Target, a bacteriocin immunity protein from Enterobacterales: MSREELVNYLEYLINKYVPSEKKEVFSSRLSKDDIPVKDILSDFNELAVDSIEDADGALIRDIYFHFC

Starting antibody Fv, numbered sequentially along each chain: VH: QVQLVQSGAEVKKPGSSVKVSCKASGGTSSIYAIGWVRQAPGQGLEWVGSVIPIKGTANYARKFQGRVTITADKSSNIAYMELTSLRFEDTAVYYCARANIGFDYRLLESTLTDMDVWGQGTTVTVSS VL: QSALTQPPSASGSPGQSVTISCTGTYNDVKGFKYVSWYQQHAGKVPKLMIFEVSKRPSGVPDRFSGSKSGNTASLTVSGLQAEDEADYYCSSAVDYGNHLVFGGGTKLTVL

Backbone model:
Amino acid sequence: MSREELVNYLEYLINKYVPSEKKEVFSSRLSKDDIPVKDILSDFNELAVDSIEDADGALIRDIYFHFC
Amino acid sequence: QVQLVQSGAEVKKPGSSVKVSCKASGGTSSIYAIGWVRQAPGQGLEWVGSVIPIKGTANYARKFQGRVTITADKSSNIAYMELTSLRFEDTAVYYCARANIGFDYRLLESTLTDMDVWGQGTTVTVSS
Amino acid sequence: QSALTQPPSASGSPGQSVTISCTGTYNDVKGFKYVSWYQQHAGKVPKLMIFEVSKRPSGVPDRFSGSKSGNTASLTVSGLQAEDEADYYCSSAVDYGNHLVFGGGTKLTVL
């Protein structure tokens, strides 16, 4: 999984589950040289507005095992 | 259909080393561990350790810490277990197995769970 | 060294039910959530019979069932058949899920 793929997957999760007023805070961290993936996923889990779909839970698992 | 094929039987002298290979073929998931389990003649199953090939992270049972090295080559889908300073008590069948990983995405926690695919075993005999 | 205790042997006659216990310590990680059971015939590789306490892989007969209560898991073999004669091992995660551990094994004899 490349950095570009990571950013695309994180943007997908942010757009789908993070409240609109918080999306920019999350997205701004994707521009860092060393993306804080574990912190982003942890904050995501606290703020997600809906139940996470099974396929998206599997995506979070894949991100975790590649970058955390 | 995941299959695990191990390298052939080995006869080793005390104090030497053995390296057993485990080639994985088939399957659709890249997120699993390769666990290593041994069984001495007439004895039960004993956990040696594991590696998660995608991360390269290895964990060793305390009994084997310092004598065992477990690695994975992602490009070839081969995992290896090397056991050094062999003793007579290391005579056993050594199995590799695919271990599933339970994951709690809320807590970001992972757990080895069950071994659903087993290699055929590699007999290692330590004899003088 | 096993953190899981099994009886060394069990027996039953054809058609009967036999239950094999597997008892963990209070320090077992995840509260015994991912108990698995393996069958091993003499000279053969182990085979997964039960995972996640009570689930059967495809191809395992429904006469094999698993359960738990507290720190004790149980494998029940109902309608006992001659081919059920084998060694049975329980397994669970330890050390924050980084390792598996096995019980000492139970030799099931069909009388």
């Amino acid at each position: 999984m490349s950095r570009e793929e990571l950013v695309n997957y994180l943007e997908y999760l942010i757009n789908k589950y993070v409240p609109s007023e918080k999306k920019e805070v999350f997205s701004s961290r994707l521009s860092k040289d060393d993306i804080p993936v574990k912190d982003i996923l942890s904050d995501f889990n606290e703020l997600a507005v809906d139940s996470i779909e099974d396929a998206d839970g599997a995506l979070i698992r894949d991100i975790y095992f590649h970058f955390c | 259909q995941v299959q695990l094929v191990q390298s052939g039987a080995e006869v080793k002298k005390p104090g030497s080393s053995v390296k057993v290979s485990c080639k994985a073929s088939g399957g659709t998931s890249s997120i699993y561990a390769i666990g290593w389990v041994r069984q001495a003649p007439g004895q039960g199953l004993e956990w040696v350790g594991s590696v998660i090939p995608i991360k390269g992270t290895a964990n060793y049972a305390r009994k084997f810490q310092g004598r065992v090295t477990i690695t994975a080559d992602k490009s070839s889908n081969i995992a290896y277990m090397e056991l050094t300073s062999l003793r007579f008590e290391d005579t056993a069948v050594y199995y590799c197995a695919r271990a599933n990983i339970g994951f709690d995405y809320r807590l970001l926690e992972s757990t080895l769970t069950d071994m659903d695919v087993w290699g055929q075993g590699t007999t290692v005999t330590v004899s003088s | 060294q096993s953190a899981l205790t099994q009886p060394p042997s069990a027996s039953g006659s054809p058609g009967q039910s036999v239950t094999i216990s597997c008892t963990g310590t209070y320090n077992d990680v995840k509260g015994f959530k991912y108990v698995s059971w393996y069958q091993q015939h003499a000279g053969k590789v182990p085979k997964l019979m039960i995972f996640e306490v009570s689930k059967r892989p495809s191809g395992v007969p429904d006469r094999f069932s698993g359960s738990k209560s507290g720190n004790t898991a149980s494998l029940t073999v109902s309608g006992l058949q001659a081919e059920d004669e084998a060694d049975y091992y329980c397994s669970s995660a330890v050390d924050y899920g980084n390792h598996l551990v096995f019980g000492g094994g139970t030799k099931l004899t069909v009388l």

All structures and outcomes here were computational predictions, and none was tested by experiment.

## Mutant 1: heavy position 110

Heavy S110→N lowered predicted binding relative to the starting design. The serine, in CDR-H3, had only grazed the target's F65. With asparagine, the complex could not be modelled reliably. So light a contact explained little, though there may have been no room for a larger side chain.

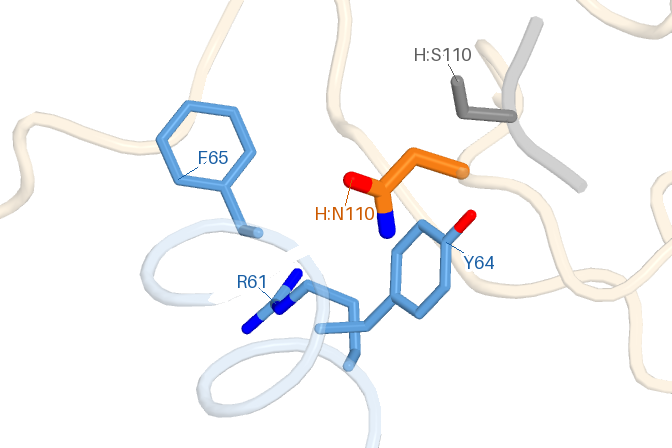
Heavy S110→N near target R61, Y64 and F65, with the old side chain in gray, the new one in orange and the target's residues in blue. Here and below, any dashes link polar atoms that lie close in one sampled model; the text counts only contacts that most of the models share.

## Mutant 2: heavy position 108

With heavy L108→N, predicted affinity was far lower than that of the starting design. This CDR-H3 leucine had rested against the target's L41, S42 and Y64, and the mutant had no dependable pose. Asparagine is similar in size but polar, so it probably made a poor partner for this largely hydrophobic patch.

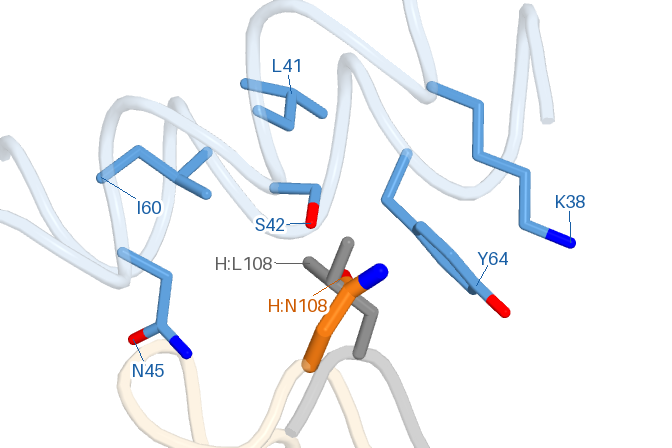
Heavy L108→N among target residues including L41, S42 and Y64.

## Mutant 3: heavy position 31

The heavy I31→N mutant fell far short of the starting design in modelled binding. In CDR-H1, the isoleucine had lain against the target's R61, D62 and F65. The mutant's placement was uncertain. Even beside charged residues, a nonpolar side chain seemed useful, perhaps for covering the F65 ring and the carbon stem of R61.

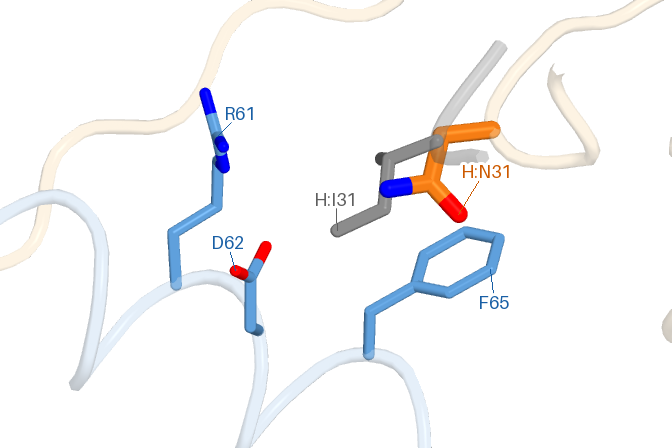
Heavy I31→N beside target R61, D62 and F65.

## Mutant 4: heavy position 103

Heavy F103→D sent predicted binding sharply down from the starting level. The CDR-H3 phenylalanine had nestled among the target's I60, R61, Y64 and F65, whereas aspartate gave no trustworthy complex. Losing the ring and putting a charge in nonpolar surroundings probably outweighed any attraction to R61.

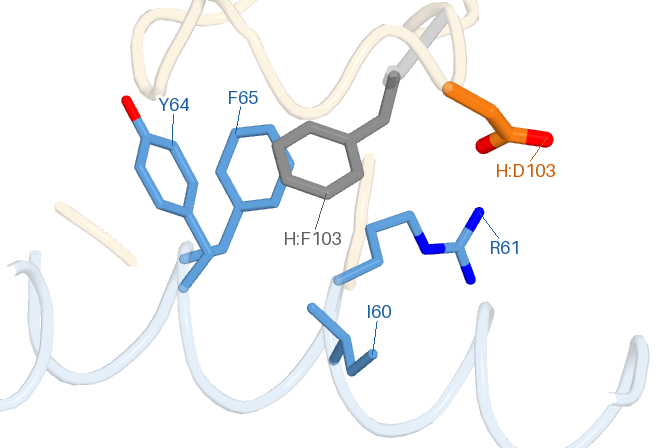
Heavy F103→D, laid onto the earlier design's pose, with target I60, R61, Y64 and F65.

## Mutant 5: heavy position 55

The computed affinity of heavy K55→V was lower than that of the starting design. The lysine had reached from CDR-H2 to the target's F65, and no clear binding arrangement emerged with valine. A short, branched side chain may have lacked the reach or the positive charge that suited this site.

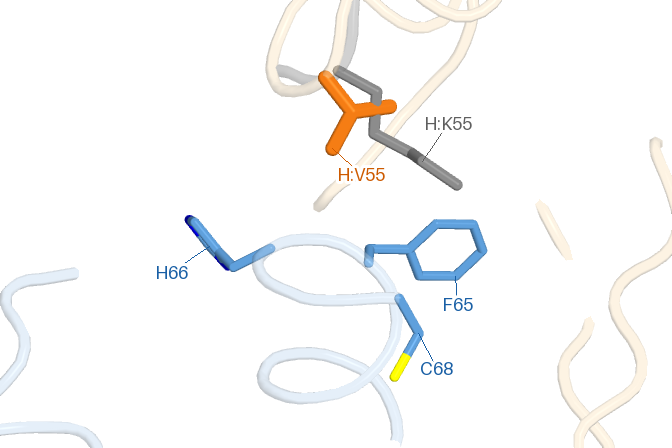
Heavy K55→V near target F65, H66 and C68.

## Mutant 6: heavy position 105

The heavy Y105→L mutant outperformed the starting design in predicted binding and became the best design so far. The CDR-H3 tyrosine had touched the target's I52, G57 and I60, while its backbone hydrogen-bonded to N45. Leucine kept that bond and the contacts with I52 and I60, but exchanged G57 for V49.

Next door, heavy R106 lost its backbone hydrogen bond to the target's N45, gaining a contact with V49 and a salt bridge with D50. The smaller leucine may have fitted the aliphatic patch better and let its neighbor settle against the target's loop.

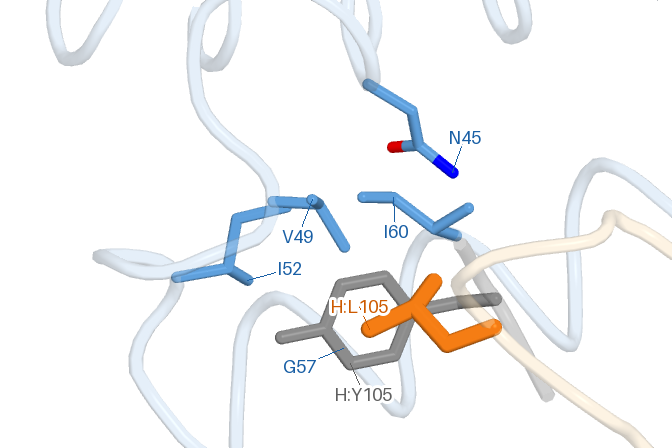
Heavy Y105→L with target N45, V49, I52, G57 and I60.

## Mutant 7: heavy position 54

Heavy I54→V left predicted binding about level with the best design so far. Both side chains met the target's H66 from CDR-H2, so isoleucine's extra carbon apparently added little. Isoleucine was retained.

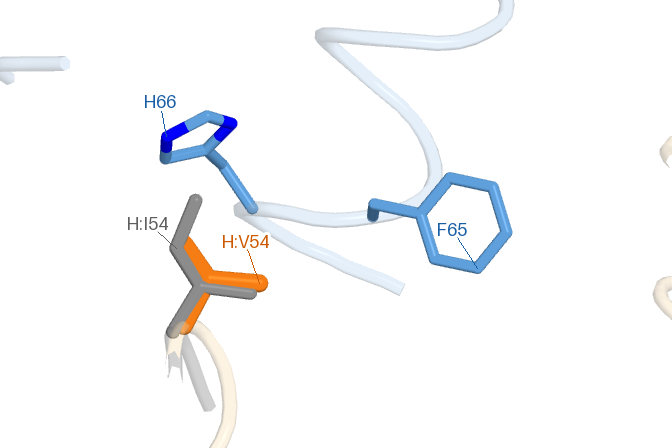
Heavy I54→V beside target F65 and H66.

## Mutant 8: heavy position 103

Affinity appeared far lower in the prediction for heavy F103→T than for the best design so far. The phenylalanine, now against the target's R61, Y64 and F65, gave way to a small polar residue, and the pose became unreliable. Since threonine is neutral, charge alone was unlikely to explain the earlier aspartate result. Both changes removed the ring.

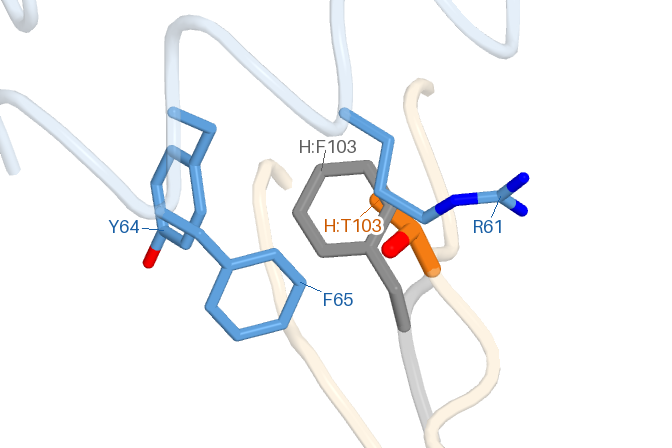
Heavy F103→T with target R61, Y64 and F65.

## Mutant 9: heavy position 105

The heavy L105→R mutant underperformed the best design so far in modelled binding. Arginine preserved the backbone hydrogen bond to the target's N45 and the contacts with I52 and I60. It replaced leucine's packing against V49 with a hydrogen bond to that residue's backbone. The new bond probably did not repay the cost of bringing a charge into an aliphatic patch.

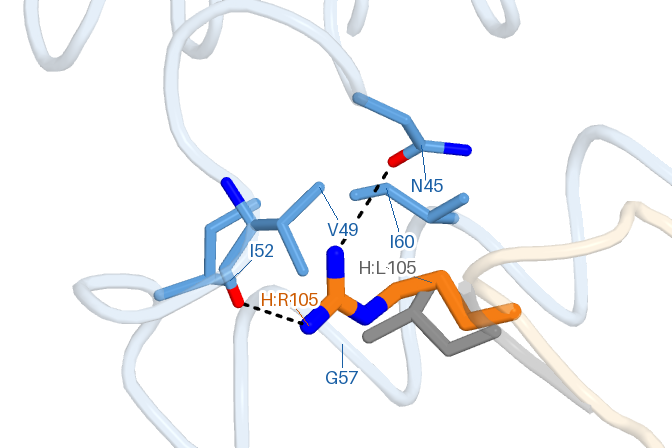
Heavy L105→R with target N45, V49, I52, G57 and I60.

## Mutant 10: heavy position 101

Heavy I101→L raised predicted binding above the best design so far and was carried forward with L105. Before and after, this CDR-H3 residue leaned on the target's F65, so the contacts did not explain the gain. Moving the branch point away from the backbone may have eased the fit against the ring.

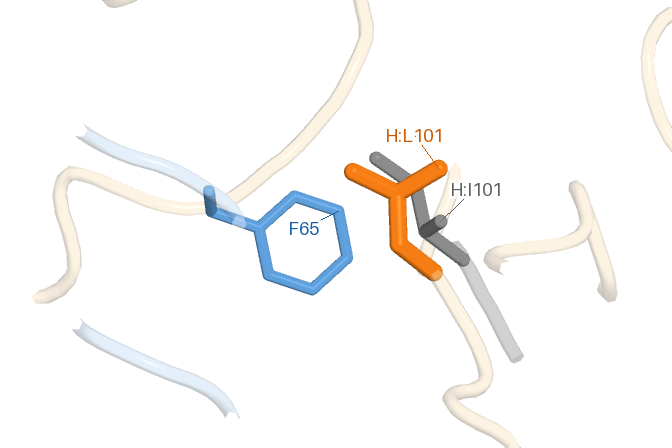
Heavy I101→L against target F65.

## Mutant 11: heavy position 55

Heavy K55→R had higher computed affinity than the best design so far, and it joined L101 and L105. By this stage, lysine touched the target's F65 and hydrogen-bonded to the backbone of C68. Arginine lay along F65, H66, F67 and C68, bonding to the backbone of H66 instead. Its flat guanidinium group probably suited this aromatic stretch while preserving the reach and charge that valine had lacked.

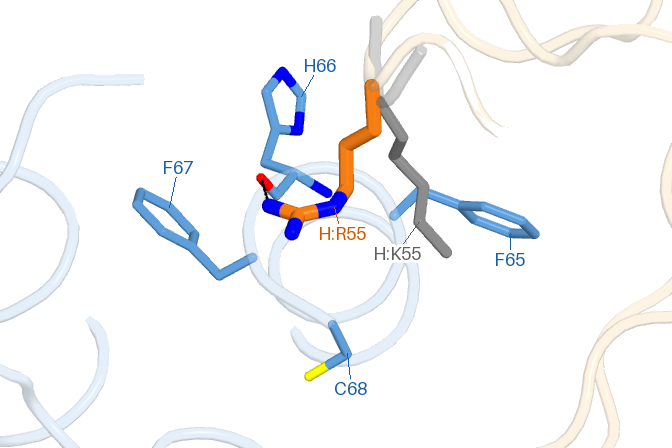
Heavy K55→R along target F65, H66, F67 and C68.

## Mutant 12: heavy position 108

The heavy L108→I mutant trailed the best design so far in predicted binding. Leucine had contacted the target's L41, S42 and Y64, and by now also made a backbone hydrogen bond to Y64. Isoleucine lost that bond and the S42 contact, while picking up K38 and N45.

Elsewhere, heavy R55 lost its bond to the target's H66, heavy L105 traded I52 for G57, and heavy S110 met Y64. Branching close to the backbone seemed to shift the fit across the interface, although the residue remained hydrophobic.

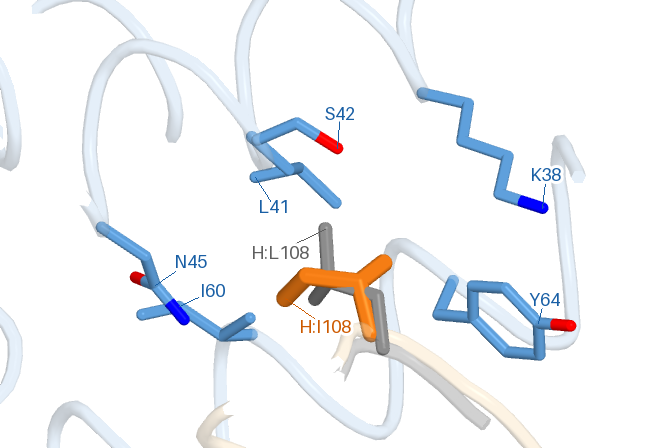
Heavy L108→I among target K38, L41, S42, N45 and Y64.

## Mutant 13: heavy position 110

Heavy S110→T brought predicted binding far below the best design so far. Serine had sat against the target's F65, and threonine touched Y64 as well. The added contact did not account for the drop. Together with the asparagine result, it suggested a tight space where extra bulk was costly.

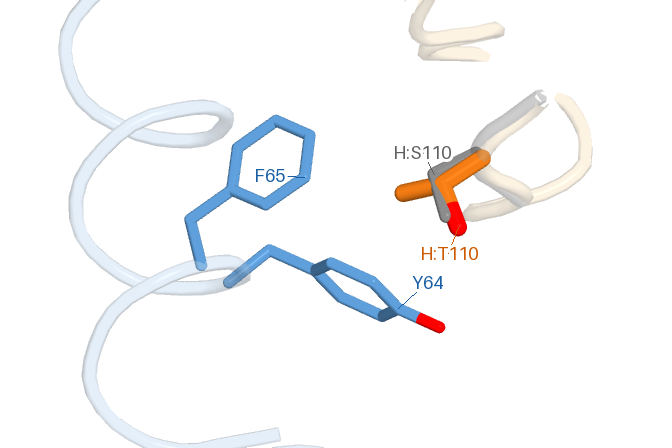
Heavy S110→T beside target Y64 and F65.

## Mutant 14: heavy position 108

The modelled affinity of heavy L108→F was much lower than that of the best design so far. Phenylalanine still met the target's L41, S42 and Y64, but the backbone hydrogen bond to Y64 disappeared. The ring may have been too bulky to let the loop sit closely. Taken with asparagine and isoleucine, this pointed to a need for leucine's shape as well as its hydrophobicity.

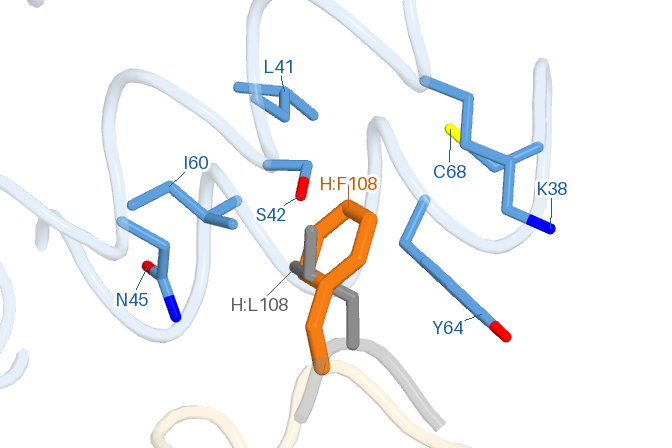
Heavy L108→F among target residues including L41, S42 and Y64.

## Mutant 15: heavy position 103

The heavy F103→L mutant lagged far behind the best design so far in predicted binding. Leucine reached the same target residues, R61, Y64 and F65. However, heavy L105 lost touch with V49 and I52, while heavy I31 gained H66. Since aspartate, threonine and leucine all fared badly, the aromatic ring probably both filled this site and helped position the rest of the loop.

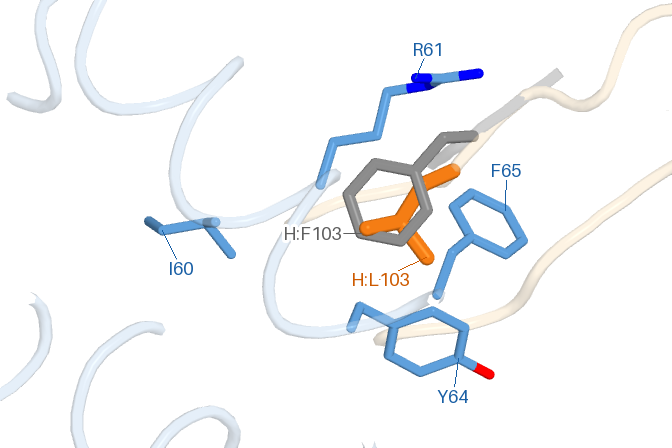
Heavy F103→L with target I60, R61, Y64 and F65.

## Mutant 16: heavy position 105

Heavy L105→P cut predicted binding steeply against the best design so far. The backbone hydrogen bond to the target's N45 and the I60 contact survived, but proline met G57 in place of V49 and I52. Heavy F103 gained I60, while heavy R106 lost both V49 and its salt bridge with D50. Short, rigid proline likely could not span the patch or support the neighboring arginine as leucine had.

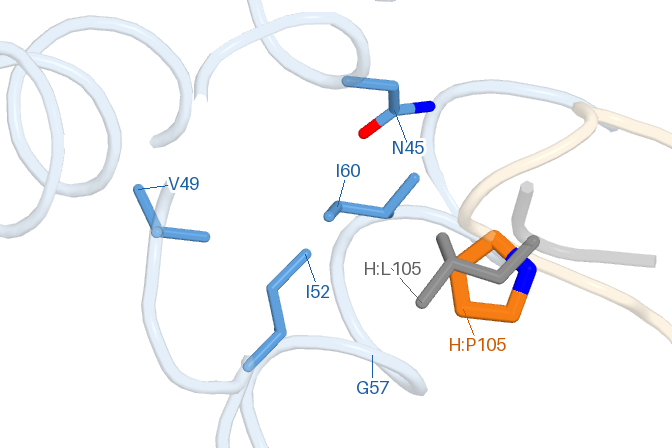
Heavy L105→P with target N45, V49, I52, G57 and I60.

## Mutant 17: heavy position 55

For heavy R55→Y, computed affinity was far below that of the best design so far. Like arginine, tyrosine lay along the target's F65 through C68 and hydrogen-bonded to the H66 backbone. It added bonds to the backbones of Y64 and F65, while heavy I31 lost contact with D62. These contacts did not explain so large a decline. As with valine, the missing positive charge may have mattered near the target's C-terminus.

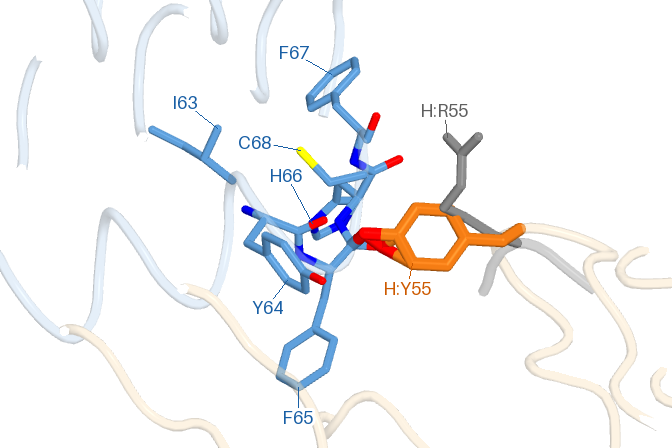
Heavy R55→Y along target Y64, F65, H66, F67 and C68.

## The design and its target

The best design overall carried heavy K55→R + I101→L + Y105→L. Its predicted binding was far better than at the start, and its interface was modelled with moderate confidence.

Final sequence: VH: QVQLVQSGAEVKKPGSSVKVSCKASGGTSSIYAIGWVRQAPGQGLEWVGSVIPIRGTANYARKFQGRVTITADKSSNIAYMELTSLRFEDTAVYYCARANLGFDLRLLESTLTDMDVWGQGTTVTVSS VL: QSALTQPPSASGSPGQSVTISCTGTYNDVKGFKYVSWYQQHAGKVPKLMIFEVSKRPSGVPDRFSGSKSGNTASLTVSGLQAEDEADYYCSSAVDYGNHLVFGGGTKLTVL

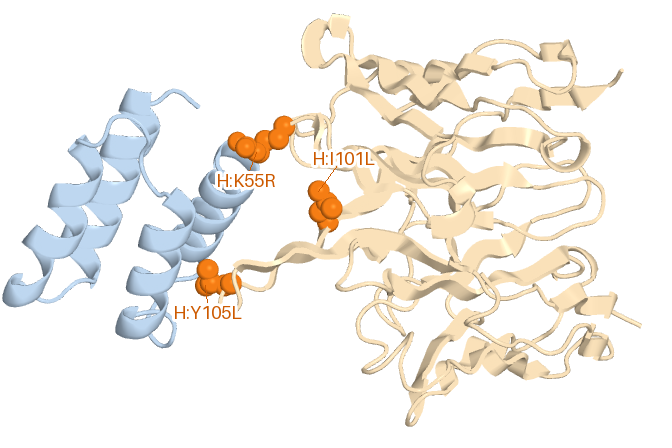
The whole final complex, with the target in pale blue, the binder in pale orange and the side chains that differ from the start as orange spheres.

The heavy chain carried the modelled interface, largely around the target's R61, Y64 and F65. There the predictions favored an aromatic ring at heavy 103, nonpolar isoleucine at 31, a small serine at 110 and leucine at 101, whose backbone hydrogen-bonded to R61 in the final model. Leucine was also preferred at heavy 108, against the target's L41, S42 and Y64, and at heavy 105, against V49, I52 and I60. Heavy R106 paired with the target's D50, though it was never varied. Along the target's C-terminal residues, the predictions favored a long, positive side chain at heavy 55, arginine above lysine, while heavy 54 accepted isoleucine or valine.

The predictions argued against polar or charged replacements at heavy 31, 103, 105 and 108, extra bulk at 110, proline at 105, and valine or tyrosine at 55. Even hydrophobic substitutes were disfavored at 103 and 108, where shape appeared to matter as much as chemistry.